# Shaping a minibinder for a bacterial pyrophosphokinase

The target is 2-amino-4-hydroxy-6-hydroxymethyldihydropteridine pyrophosphokinase, a folate-pathway enzyme, from a Planctomycetota bacterium.

Target sequence: MSAEKTHAWIGLGSNLGERRAQLDGAIDALRAAEGIEVLRVSSWIETKPVGGGPDQPDYLNGVCEIESKVPAEDLLWLLQAIEAQFERVRRGVPQNAPRTLDCDLLFFGDEELDLPDLIVPHPRLEDRLFVLEPLNELEPDLHLSRSGKTVRERVEELHLMEKHGAEA

The site includes a helix running through target W77, Q80, A81, A84, Q85 and R88, with A32, E34 and D117 nearby. The binder has 67 residues.

Starting binder: SARRRVVKIIEGFDEEGNEEWVLFFRRENSDDDDPRYKAVRLIVFAGGRIRLVSVEDITDDELRRLQ

Co-folded model of the target and the binder:
């Protein structure tokens, strides 16, 4: 059977320990994975934790664009394995606090999946500036199916909502 | 972001001598009385290249039989 390539977008985040090294390492792991080609990687932006107070460490967030020869479910489990790899390395080195690396499948081509372990497009991405800002950096004209807007338009809309709420 | 819950990692080598990792993740929708898992098998080649070999469903009984 011929291998089909699918464009996919991965959201990445880290808020503990060596955040940049963990994110760069996740990209390296994706590049090393068979059937995956990393096309573009956004800048890492600093964002405030959702629901956390001012004392919690900020996240570094970004996205990457890939082409995948593997199905979405296999890609999901590869992402989970990459996350676990970084937790395993940290446990092999004495450290006091756990460190987190999040790798989320945001889009997988035009597929809409609602599976027990996987929902694609990611159900909350269109409300998350920490996802949308890095997407806007790389692909501002990307279509968002729930809002019916481009990434650029949705980012502008969310920023306006922040300003309006702050003025109230 | 889905929070993964790795419950066990087994390291070894495949039939050809490549490093092999099997990661076990708890499924989110497992029954309280019959938890279920995913077993994710990777081959790690010299030079750092990795290959996803398989993803399998595994019962709690099967997991407990793995040392």

Every structure and outcome here is a model's prediction, untested by experiment. Each candidate mutates the baseline, the best binder so far.

## L to K at position 23, K to L at 38, R to L at 51

Problem: If these mutations were made, would binding suffer?

Solution: Yes, predicted binding suffers badly, and no reliable pose emerges. In the baseline, these positions meet target A81, W77 and E34, respectively. Placing a charge against alanine and removing a salt bridge could both be costly.

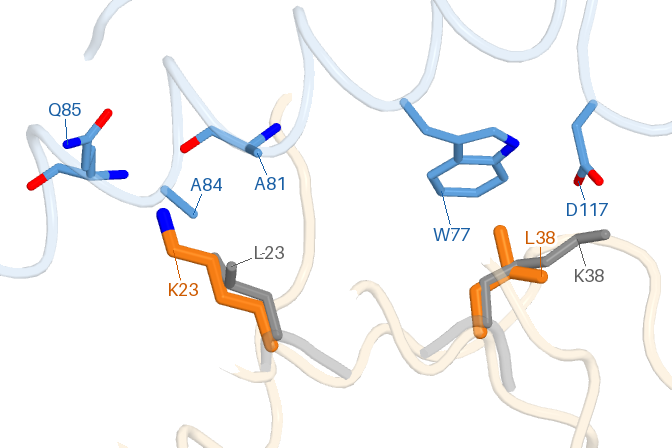
Mutations L to K at 23 and K to L at 38, overlaid on the earlier pose near target W77 and A81 (old side chains gray, new orange, target blue). Dashes in these pictures mark polar contacts in a single prediction; the text follows the consensus of the predictions, so the two can differ.

## W to V at position 21, K to P at 38, I to V at 58

Problem: Does this candidate improve binding?

Solution: No, a large regression is predicted, with no trustworthy pose. Binder W21 had covered target Q85 and R88, while I58 had no stable contact. Proline, lacking a backbone NH, may disrupt the strand facing target W77.

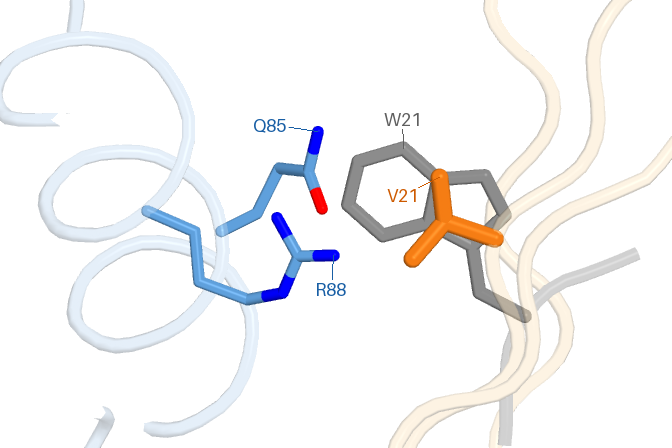
W to V at 21, near target Q85 and R88.

## L to Y at position 23, N to L at 29, L to Y at 52

Problem: Would these mutations hurt the binder's grip?

Solution: No, binding is expected to hold steady. Binder Y23 trades target A81 for A84 and Q85, hydrogen bonding to the latter, and Y52 moves from target D74 to L78. Binder R49 loses its salt bridge, perhaps offsetting any gain. The baseline stays.

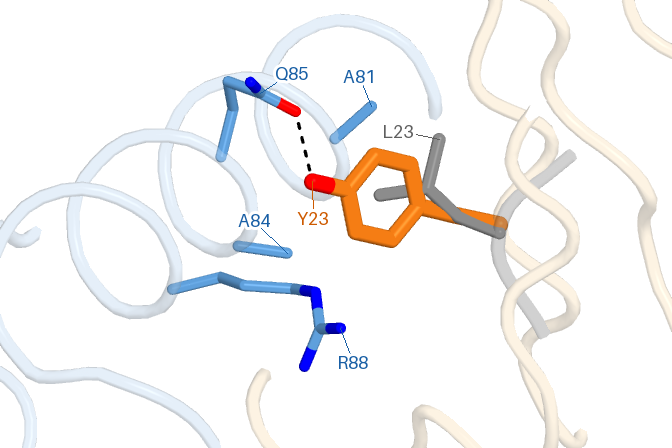
L to Y at 23, near target A84 and Q85.

## R to H at position 3, L to F at 23, E to R at 28

Problem: Is binding preserved in this candidate?

Solution: Preserved and greatly improved, the model predicts; this becomes the baseline. Where leucine reached only target A81, binder F23 spans A81, A84 and Q85. Small alanines plausibly leave room for a flat ring. Binder H3 and R28 merely graze the target, though their contributions cannot be separated out.

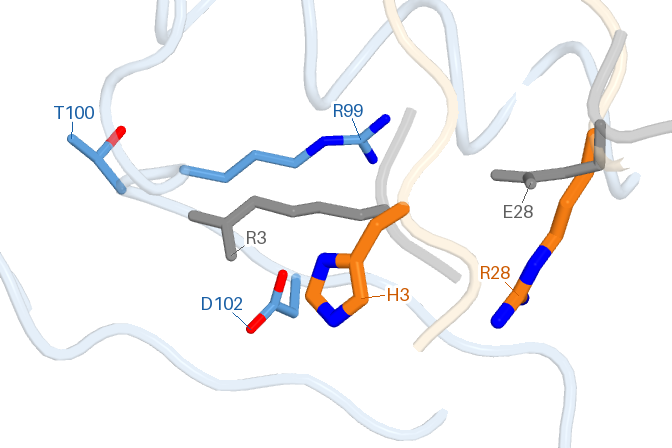
R to H at 3 and E to R at 28, with target R99 and D102.

## F to D at position 25, K to M at 38, R to K at 49

Problem: Is this candidate worse than the baseline?

Solution: Yes, far worse in prediction, with no dependable pose. Binder F25 had lain across target W77, Q80, A81 and A84, a largely nonpolar patch that probably suits a carboxylate poorly. The other mutations alter partners of target W77 and E34.

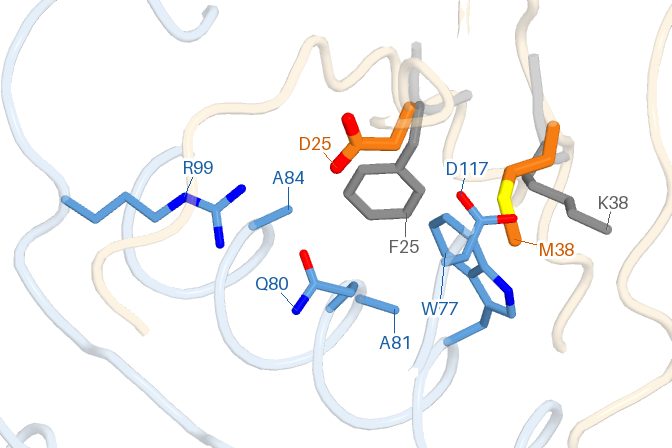
F to D at 25 and K to M at 38, overlaid on the earlier pose near target W77 and Q80.

## R to Q at position 4, W to V at 21, K to I at 38

Problem: Before these mutations go on the order sheet, do they hurt binding?

Solution: Yes, computed binding suffers. Binder V21 and I38 keep their partners, but Q4 gives up arginine's packing on target W77 and its hydrogen bond to the D117 backbone. Binder I50 also loses a backbone hydrogen bond to target A32.

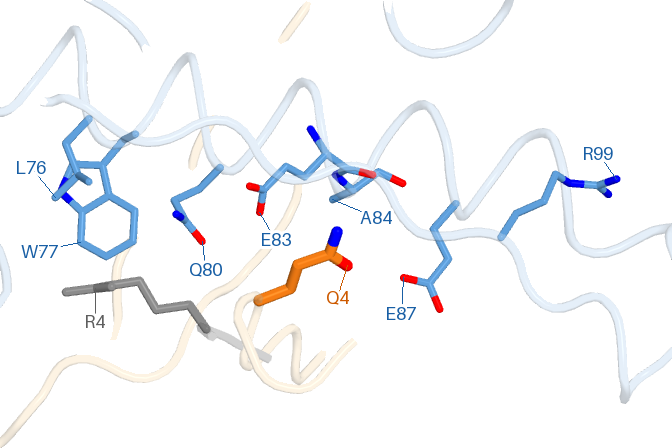
R to Q at 4, near target W77 and Q80.

## R to K at position 4, E to D at 11, F to L at 25

Problem: If these mutations were made, would binding suffer?

Solution: No, predicted binding holds, and the baseline stays. Binder K4 disengages, the shorter D11 loses target R88, and L25 keeps only target W77 and Q80. The pose shifts, and new contacts from binder R27 and R28, mainly with target D117, may compensate.

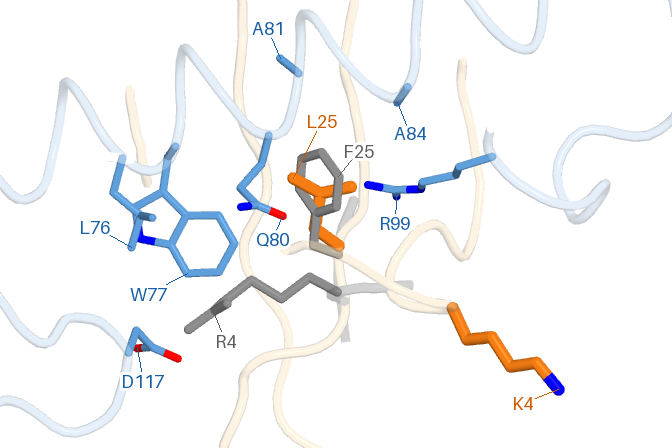
F to L at 25 and R to K at 4, near target W77 and Q80.

## E to Q at position 11, F to Y at 25, K to V at 38

Problem: Does this candidate improve binding?

Solution: No, the model predicts a regression. Neutral binder Q11 loses the salt bridge to target R88, while V38 still meets target W77. Binder Y25 hydrogen bonds to the helix backbone but stops packing on target A81 and A84, possibly a poor exchange.

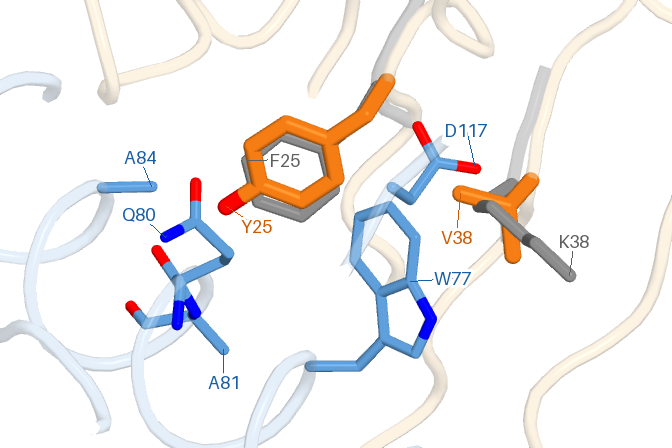
F to Y at 25 and K to V at 38, near target W77, Q80 and A81.

## F to N at position 25, L to H at 42, I to L at 50

Problem: Would these mutations hurt the binder's grip?

Solution: Yes, the modelled grip weakens sharply. Binder N25 replaces broad packing with a hydrogen bond to target Q80, and H42 settles against target A81. The pose shifts, with binder L50 abandoning the backbone pairing with target A32 and E34, a likely anchor.

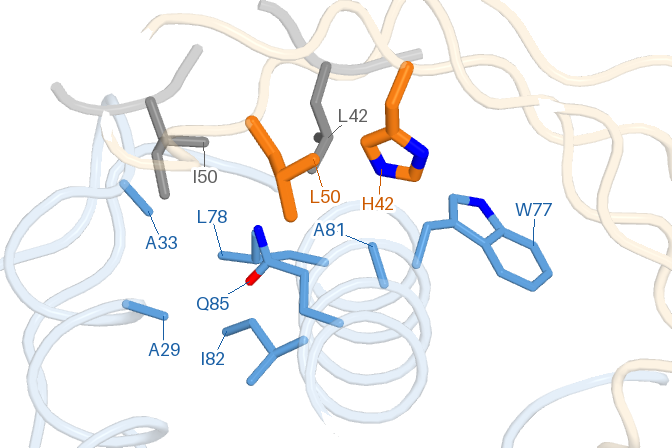
I to L at 50 and L to H at 42, near target L78, A81 and Q85.

## S to F at position 1, V to I at 40, L to Y at 52

Problem: Is binding preserved in this candidate?

Solution: No, predicted binding is much reduced. Binder F1 gains packing on target H122, I40 stays on target W77, and Y52 leaves target D74 to brush L78. These modest changes do not explain the drop, especially since Y52 appeared earlier in a neutral candidate.

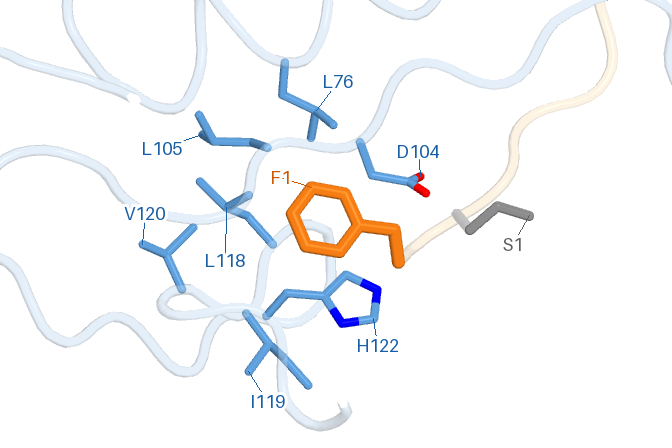
S to F at 1 near target H122, with the old binder overlaid on the new pose.

## E to Q at position 11, L to V at 42, R to Q at 51

Problem: Is this candidate worse than the baseline?

Solution: Yes, it is predicted to be far worse. The binder's two glutamines remove salt bridges to target R88 and E34, although Q51 hydrogen bonds to E34. Binder V42 remains marginal. Losing charge pairs at both ends of the site is a plausible cause.

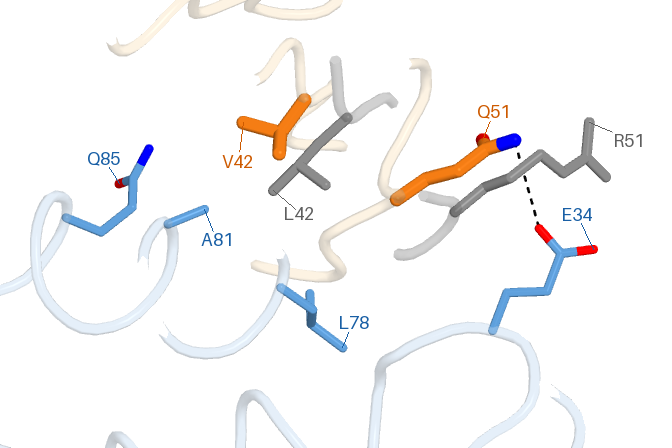
R to Q at 51 and L to V at 42, near target E34 and A81.

## W to V at position 21, V to F at 44, T to D at 59

Problem: Before these mutations are ordered, do they hurt binding?

Solution: No, they are predicted to help, and this becomes the baseline. Binder F44 reaches target Q85, which valine did not. Binder V21 largely withdraws from target R88, E19 gains a salt bridge there, and D59 makes no stable contact. Since V21 also appeared in losing candidates, its value may depend on its companions.

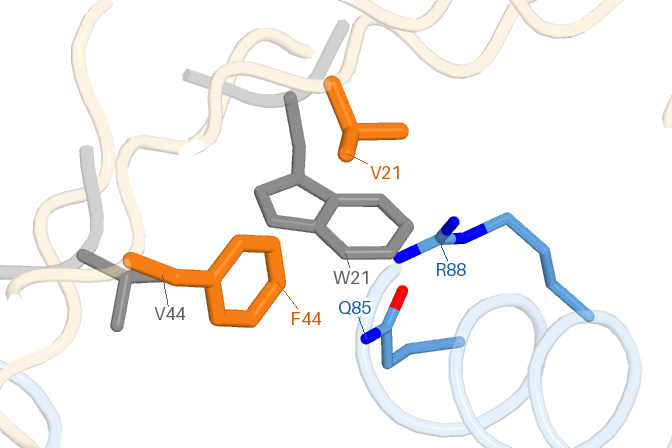
W to V at 21 and V to F at 44, near target Q85 and R88.

## A to Q at position 2, V to A at 6, G to D at 47

Problem: If these mutations were made, would binding suffer?

Solution: No, it is expected to hold steady, leaving the baseline in place. Binder Q2 gains packing on target L76, D104, L105 and H122, while positions 6 and 47 remain peripheral. Binder R49 loses its hold around target R31 to E34, perhaps cancelling the gain.

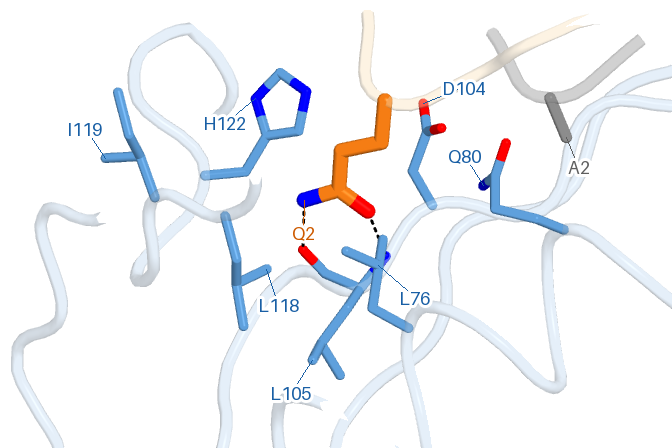
A to Q at 2 near target L105 and H122, with the old binder overlaid on the new pose.

## E to Y at position 19, R to F at 51, L to K at 52

Problem: Does this candidate improve binding?

Solution: No, the prediction is a steep regression. Binder Y19 reduces a salt bridge with target R88 to a hydrogen bond. Binder F51 loses target E34, and K52 leaves target D74 to take over that salt bridge. The pose shifts, suggesting that the charge's placement matters.

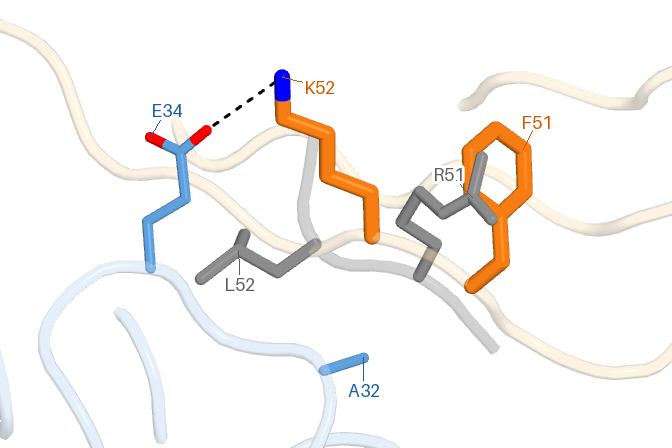
L to K at 52 and R to F at 51 near target E34, with the old binder overlaid on the new pose.

## V to T at position 6, F to A at 23, F to R at 25

Problem: Would these mutations hurt the binder's grip?

Solution: Yes, predicted binding weakens greatly. Binder T6 changes little, but A23 loses all stable contact and R25 offers only a hydrogen bond to target Q80. Stripping both rings from the helix probably accounts for much of the loss.

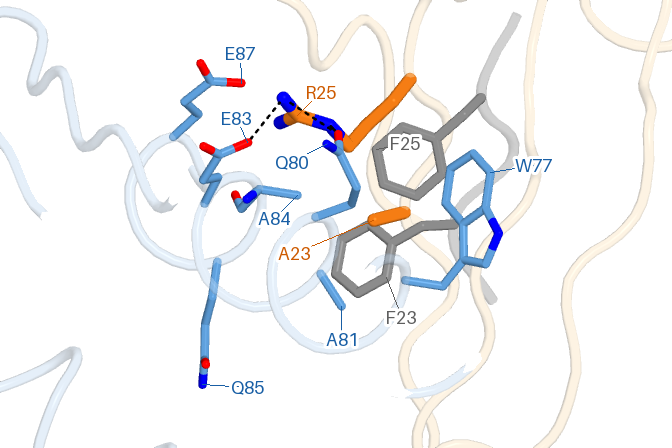
F to R at 25 and F to A at 23, near target Q80, A81 and A84.

## R to A at position 4, E to K at 11, R to K at 49

Problem: Is binding preserved in this candidate?

Solution: Yes, essentially preserved in the model; the baseline stays. Binder K11 puts a like charge beside target R88, and K49 drops its backbone hydrogen bonds to target R31 and A32. Position 4, disengaged in this baseline, now packs on target W77 and makes backbone hydrogen bonds to Q80 and R99, which may compensate.

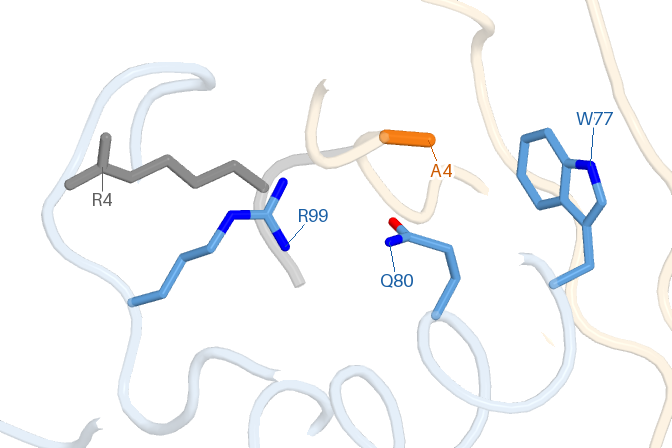
R to A at 4 near target W77, Q80 and R99, with the old binder overlaid on the new pose.

## E to K at position 11, F to V at 25, R to K at 49

Problem: Is this candidate worse than the baseline?

Solution: Yes, its predicted binding is worse. The binder's two lysines again forfeit polar contacts, and V25 no longer reaches target A84. Compared with the previous candidate, the smaller side chain at 25, the absence of alanine at 4, or both may tip the balance.

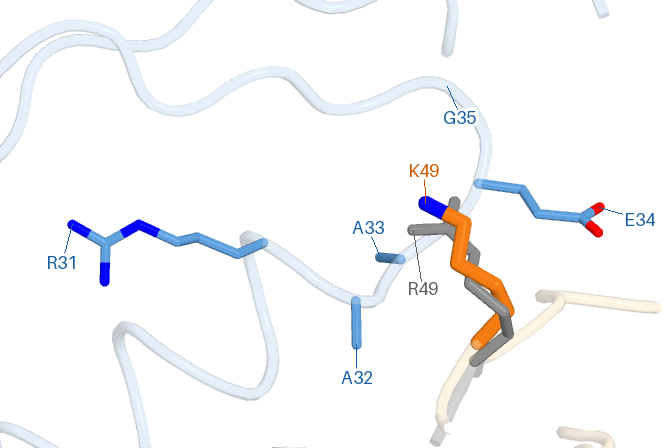
R to K at 49, near target R31, A32 and E34.

## What this target wants

The best design carries binder H3, V21, F23, R28, F44 and D59. It is predicted to bind far better than the start, with a confidently modelled interface.

Final binder: SAHRRVVKIIEGFDEEGNEEVVFFFRRRNSDDDDPRYKAVRLIFFAGGRIRLVSVEDIDDDELRRLQ

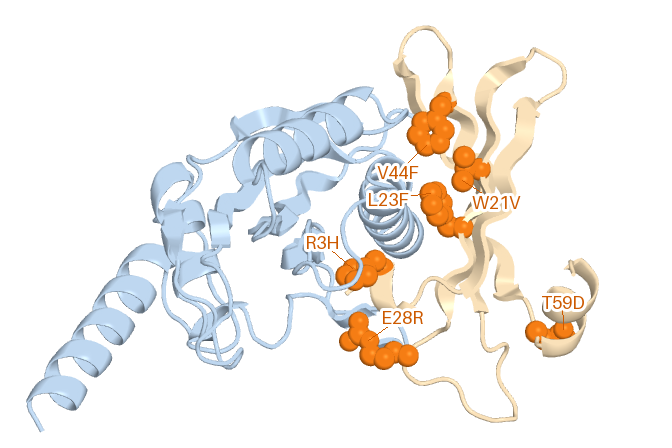
The final complex, with the target pale blue, the binder pale orange and mutated side chains as orange spheres.

The predictions favor nonpolar coverage of the target helix: binder F23 over A81, A84 and Q85, binder F25 over W77, Q80 and A84, and binder F44 against Q85. Leucine at 25 is tolerated in one candidate, whereas every candidate with a polar or charged residue there fares worse.

Around that core, they favor binder I50 pairing with the target backbone at A32 and E34, binder R51 bridging to target E34, and acidic binder residues at 11 and 19 facing target R88, though those two can sometimes be spared. Binder K38, V40 and V55 surround target W77.

The predictions disfavor lysine or alanine at binder position 23, and every candidate replacing binder K38 or R51 loses ground. Because mutations always come in groups, these preferences remain inferences.